Point mutations in a minibinder against a DUF3846 domain-containing protein

Target, a DUF3846 domain-containing protein from the Bacillus cereus group: MKIRIARLDQNQQQLQVVEVENKLEVFQKIVDGYIERVGITPKIDLWCNDEGLFREDLKLNVLILHKGEPFAYIKGNVYFASYDDEGNTTSLSDEQIQELQKKMNKVAVMSNGETALAIHVD

Starting binder, 67 residues: SRMRREALERARRILEKLLRRAEAQEGMEELAEEVRRVIRKVDEADEDDDVEIARLLIEAIEIVAKL

The two are predicted to dock like this:
């Protein structure tokens, strides 16, 4: 069964809305490894490579900010998905996709020239 | 809150992975001690202090850069 997710590849600065099979091996292939969850807002999670910070071949992609403070540095491809009351991964709604697009309209430039999409979670 | 708790938990996971890597390498004992110090700070951190949480995450990331 396919679900609708948003993926953000490390060399893109735009969400790609795609439908994929709701299978762990599909998600692991997107992030190129085992997956780690980072909560964004109610019912929206970010998923990334759980060893991404230690991978020299992965680039900084997303910066999570809470009240202006950095709460997470995320390397590599990520995807966003919703979840149900049982914790199962589910499709993003149109409203959730629009919310993500609004949150991700700023590019952060680090002192070393690396760029990331900033997500403000409050 | 959930966001603060998850940020601290993620910082701790980063530090634990760093510690294992430092302990596996010869000549890395000073780095391993630095990691152990930061783990204690994470374990003692006030979950209501956004600035402290962010500072601990930055410390963890700076140590990653040393490897």

The site combined a strand surface around target F71 and Y73, a helical patch at L53 and F54, and the charged residues E36, R37 and E51. Binder helix 1 supplied salt bridges and nonpolar contacts, while helix 3 lay against the hydrophobic surface. All structures and effects described here were predicted by computation and assessed at the interface, not measured. Each variant was compared with its parent, the best design up to that point.

R10→I replaced a binder arginine that formed a salt bridge with target E36 and a hydrogen bond to the backbone of target Y73. Predicted affinity decreased sharply. The variant could not be placed reliably on the target, but isoleucine's side chain can make neither polar interaction, which probably explained the loss.

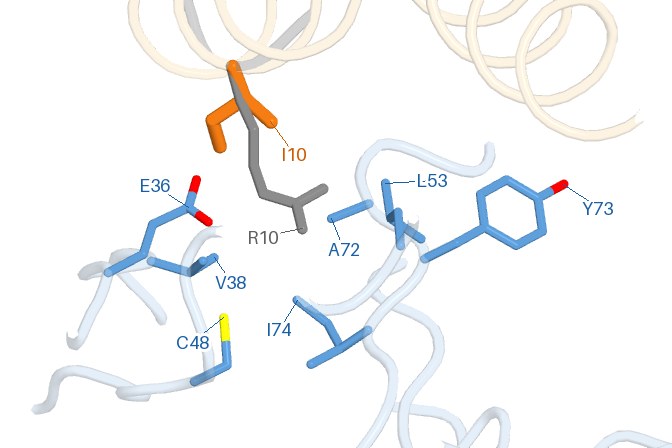
R10→I overlaid on the parent's pose near target E36, V38 and Y73, with the old side chain gray, the new one orange and target residues blue. In every panel, a dashed line is a polar contact in that particular model; the text goes by what most predictions agree on, which may be fewer bonds.

A54→H enlarged a helix 3 residue that rested against target E69 and P70. The mutation was predicted to impair binding. No dependable binding geometry emerged, possibly because an imidazole ring needed more room than the alanine methyl group had occupied.

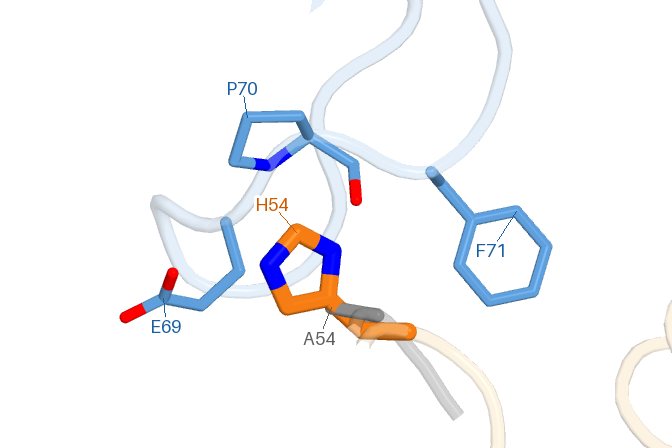
A54→H beside target E69, P70 and F71.

D50→S shortened a binder aspartate that touched target F71. Predicted affinity decreased, and the serine's contacts were uncertain. Serine lacks both the reach and the charge of aspartate, and either could have mattered.

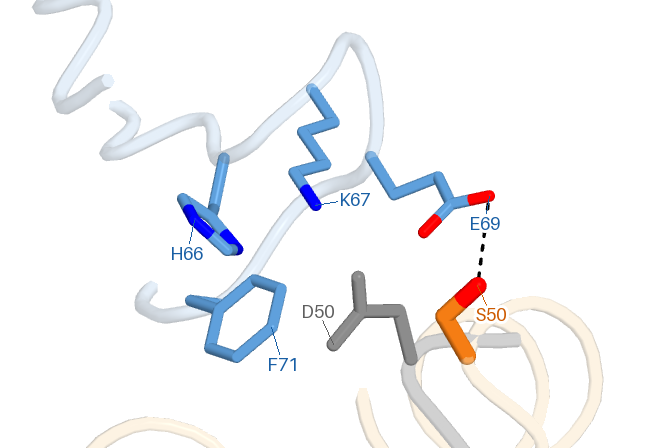
Binder D50→S with target H66, K67, E69 and F71.

A7→V added bulk where helix 1 met the ring of target F71. A large decrease in predicted affinity followed, with no well-defined complex. The helix probably approached the ring too closely to admit a branched side chain.

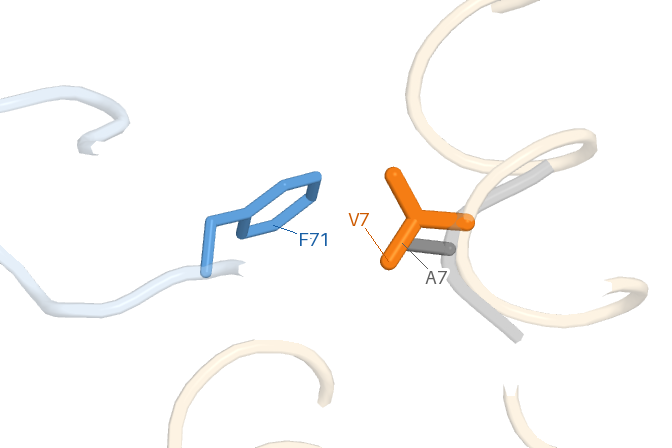
A7→V next to target F71.

D50→N exchanged the binder aspartate on target F71 for a neutral residue of similar shape. It was predicted to impair binding and left the binder's placement uncertain. Since serine and asparagine both removed the carboxylate, the negative charge seemed useful, perhaps by offsetting the neighboring positive charges of binder R4 and target K67.

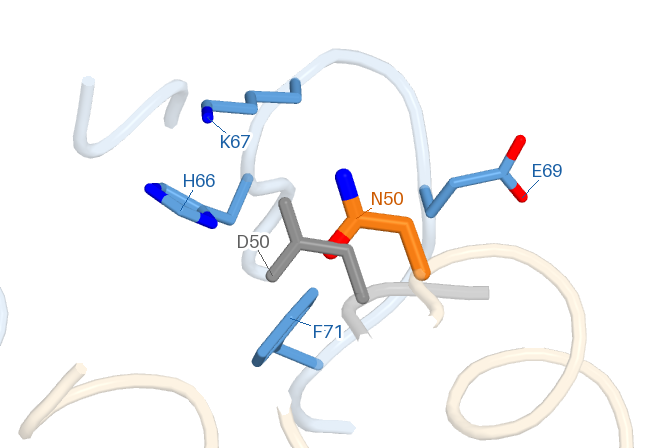
Binder D50→N with target H66, K67, E69 and F71.

I14→W put an indole in place of the binder isoleucine that contacted target L53. Predicted affinity fell steeply. The model gave no trustworthy arrangement for the variant, though tryptophan was plausibly too large for a position in the middle of the binding face.

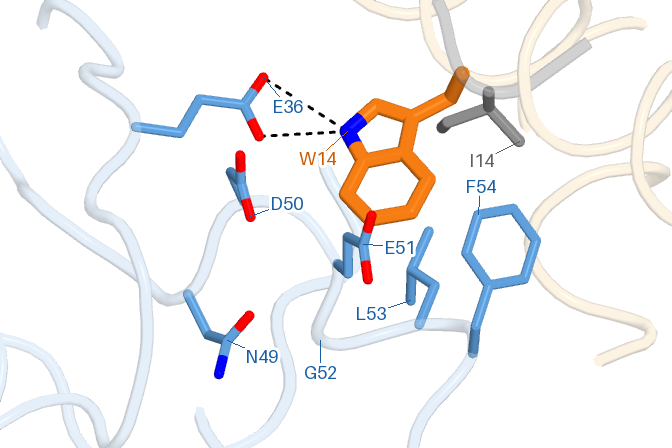
I14→W among target E36, E51, L53 and F54.

M3→Q altered a residue near the binder's N terminus that lay against target V121. This was predicted to impair binding severely, and the new contacts could not be established. Glutamine is about as long as methionine, so the likely cost was a polar amide in a nonpolar contact.

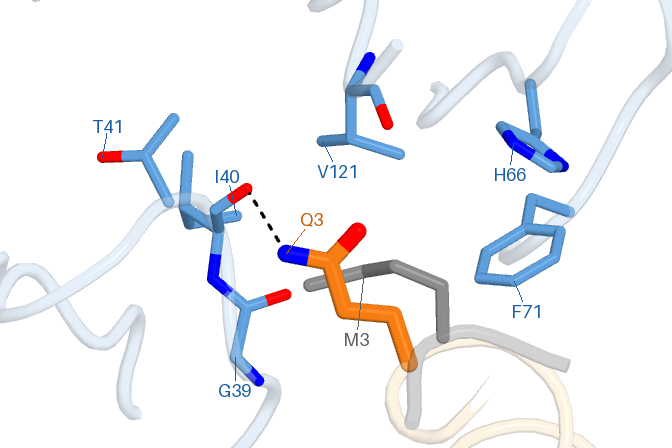
M3→Q near target I40, H66, F71 and V121.

L18→Y introduced an aromatic ring where the binder leucine touched target F54. Predicted affinity decreased greatly, and no reliable complex was obtained. Aromatic rings can pair favorably, but there may have been too little space here for tyrosine.

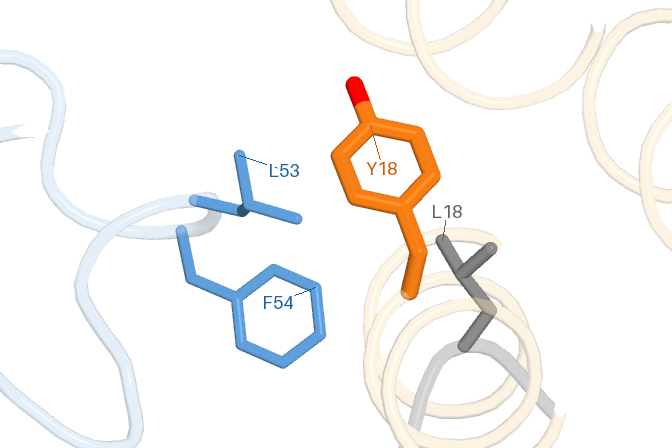
L18→Y beside target L53 and F54.

R10→E reversed the charge of the binder residue that engaged target E36 and the Y73 backbone. The result was a large loss of predicted affinity, with the binding mode unresolved. Glutamate would be expected to repel E36, although the comparable outcome with isoleucine suggested that losing arginine's interactions was damaging in itself.

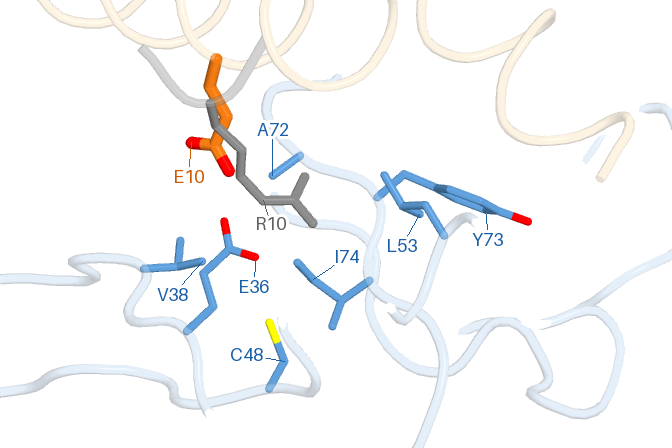
R10→E with target E36, V38, A72 and Y73.

E6→R reversed the binder's side of a salt bridge with target R37. It was predicted to impair binding strongly. The variant had no credible docked position, but repulsion was a likely cause, especially as binder R2 already held a positive charge near R37. The starting design was still the parent.

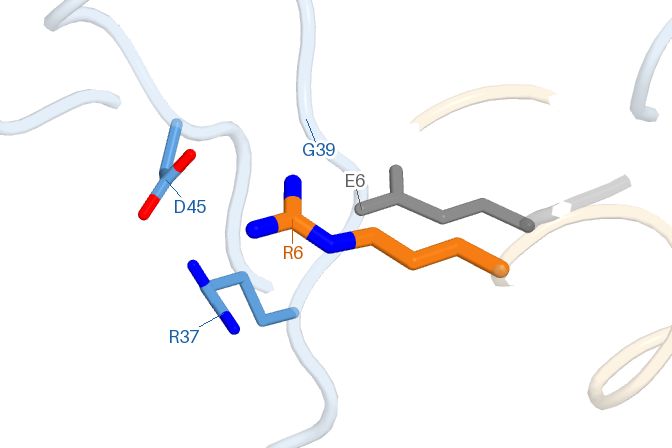
E6→R near target R37, G39 and D45.

V51→A trimmed a helix 3 residue that only grazed target E69. Predicted affinity increased, and the variant became the parent. Alanine was just as marginal a partner for E69, so that contact did not explain the gain. Its greater preference for helical structure may have helped.

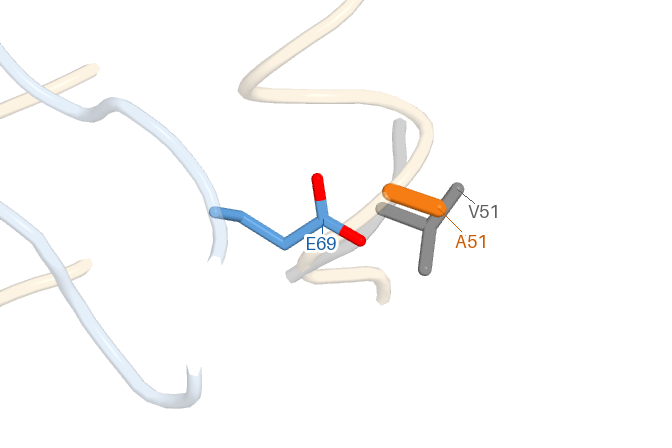
Binder V51→A next to target E69.

K17→Y removed a binder lysine that formed a salt bridge with target E51, donated a hydrogen bond to the backbone of target D50, and lay along target E51 and F54. Predicted affinity decreased markedly. Tyrosine's contacts could not be assigned, but a neutral, rigid ring was unlikely to reproduce the work of a flexible chain with a charged tip.

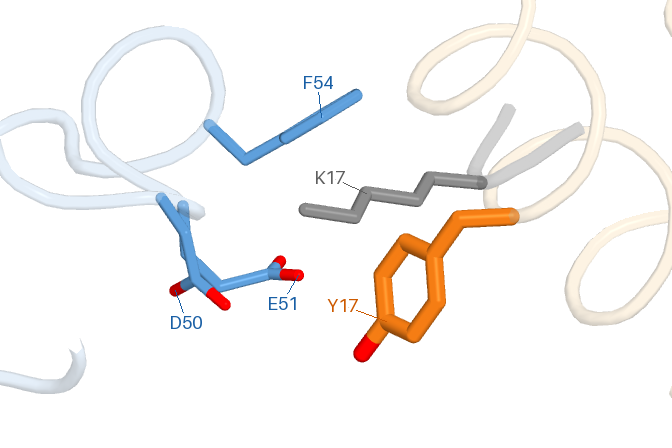
K17→Y overlaid on the parent's pose, with target D50, E51 and F54.

R10→E was also made in the parent carrying A51, where binder R10 was modelled against target V38. The mutation was predicted to impair binding severely and gave no dependable complex. Arginine thus appeared important even when its modelled contacts differed, perhaps because its charge still complemented nearby target E36.

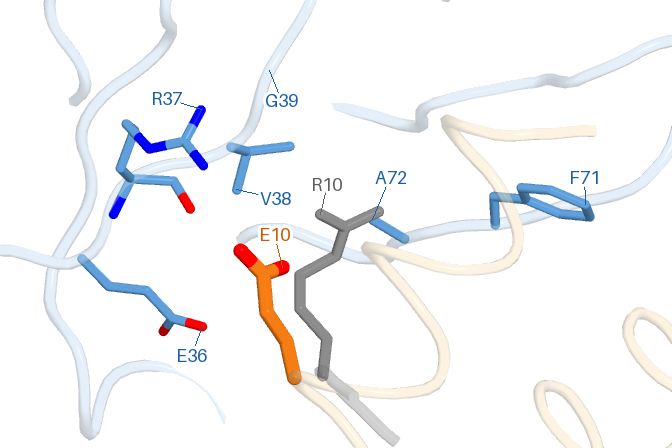
R10→E overlaid on the parent's pose, with target E36, R37, V38 and A72.

L18→A reduced the binder leucine on target F54 to a methyl side chain. Predicted affinity increased substantially, and the mutation was carried forward with V51→A. A18 still touched F54, and the binder's terminal L67 now reached the same ring. Together with the tyrosine result, this suggested that a small residue at position 18 let F54 settle between the binder's helices.

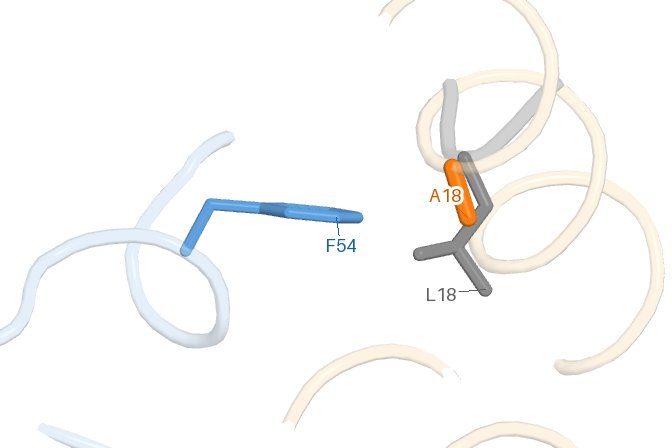
L18→A beside target F54.

R21→Q neutralized a binder arginine that paired with target E51 and leaned on target F54. Predicted affinity decreased. Glutamine kept the F54 contact but lost the salt bridge, which pointed to the charge pair as the useful feature. R21 was retained.

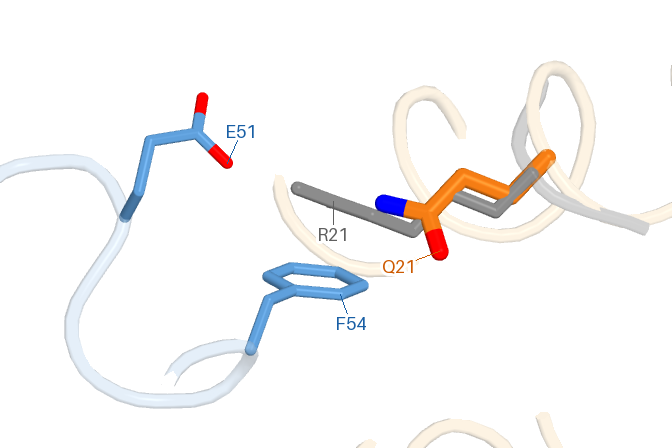
R21→Q with target E51 and F54.

I53→V took one carbon from a binder side chain in contact with target F71. The mutation was predicted to impair binding greatly. Valine made no persistent contact with the target, and the losses spread to the salt bridge from binder E6 to target R37, the packing of binder D50 on target F71, and that of binder A54 on target P70. Binder R4 gained a contact with target H66. Isoleucine's extra reach probably helped seat both helices.

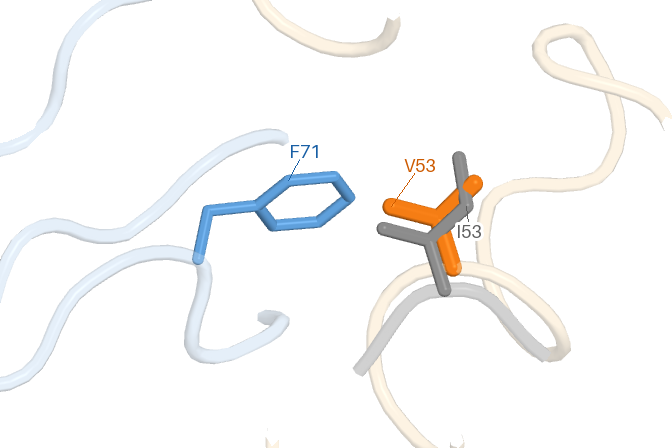
Binder I53→V next to target F71.

L57→V shortened a helix 3 residue that spanned target F71, A72 and Y73. It was predicted to improve binding and joined V51→A/L18→A in the parent. Valine retained the F71 and Y73 contacts but no longer reached A72. Binder I58 now touched target P70, and binder R10 regained its hydrogen bond to the target Y73 backbone, while contacts from binder M3 to target H66 and from R10 to target A72 disappeared. The smaller side chain may have allowed a more favorable seating on the strand.

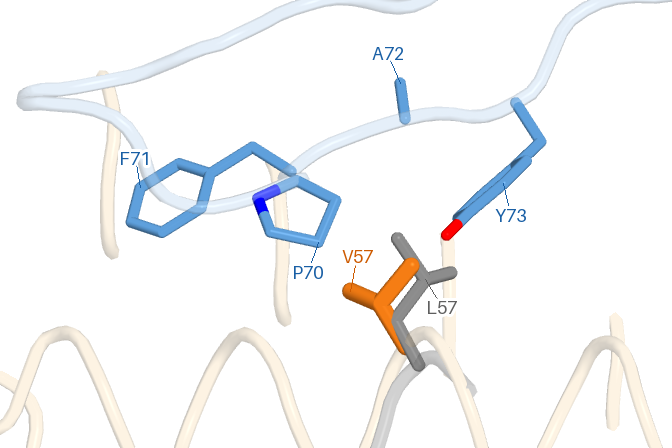
L57→V with target P70, F71, A72 and Y73.

A51→K placed a positive charge at the binder position that skimmed target E69. Predicted affinity was essentially unchanged, and alanine was kept. Lysine hardly reached E69 and formed no salt bridge, although binder M3 regained its contact with target H66. Alanine and lysine both suit helices better than valine does, so helix preference may have mattered more here than size or charge.

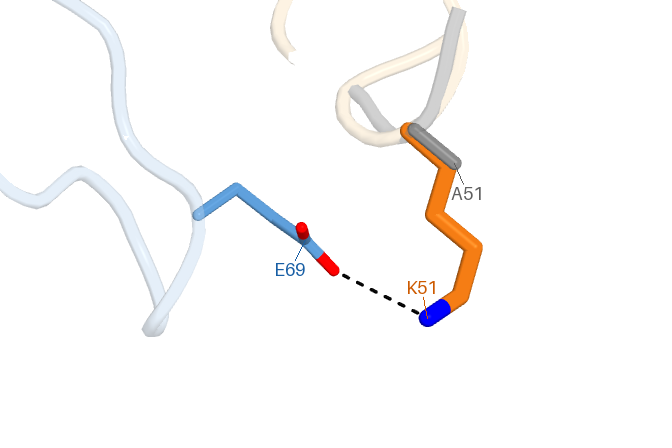
Binder A51→K next to target E69.

The best design carried L18→A/V51→A/L57→V. Its interface was modelled with confidence, and its predicted affinity was much higher than that of the starting binder.

Final binder: SRMRREALERARRILEKALRRAEAQEGMEELAEEVRRVIRKVDEADEDDDAEIARLVIEAIEIVAKL

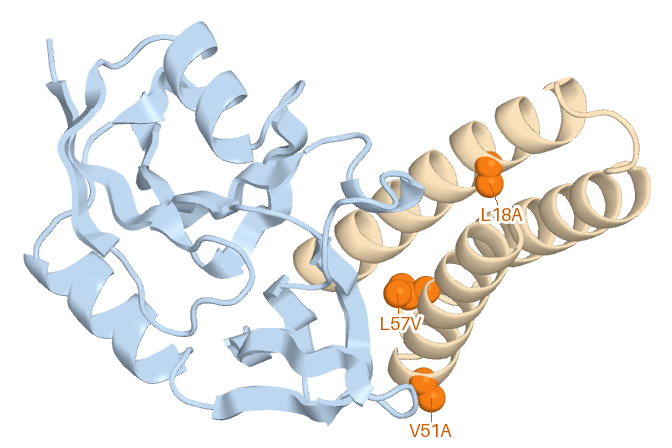
The whole final complex, with the target pale blue, the binder pale orange and the side chains changed by L18→A/V51→A/L57→V as orange spheres.

Overall, the predictions favored a helix 1 whose charges complemented the target: binder E6 against target R37, R10 against target E36 and the Y73 backbone, and K17 and R21 against target E51. On binder helix 3, they preferred aspartate at position 50 to the neutral residues tried. The nonpolar contacts called for closely fitted side chains, with binder M3 on target V121, I14 on target L53, and the full length of I53 on target F71.

Elsewhere the predictions favored small residues: alanine at binder positions 7, 18 and 54, facing target F71, F54 and P70 respectively, and valine over leucine at 57. The peripheral binder position 51 accepted either alanine or lysine. The changes to avoid were removing or reversing the paired charges, making binder position 3 polar, shortening binder I53, and adding bulk at binder positions 7, 14, 18 or 54.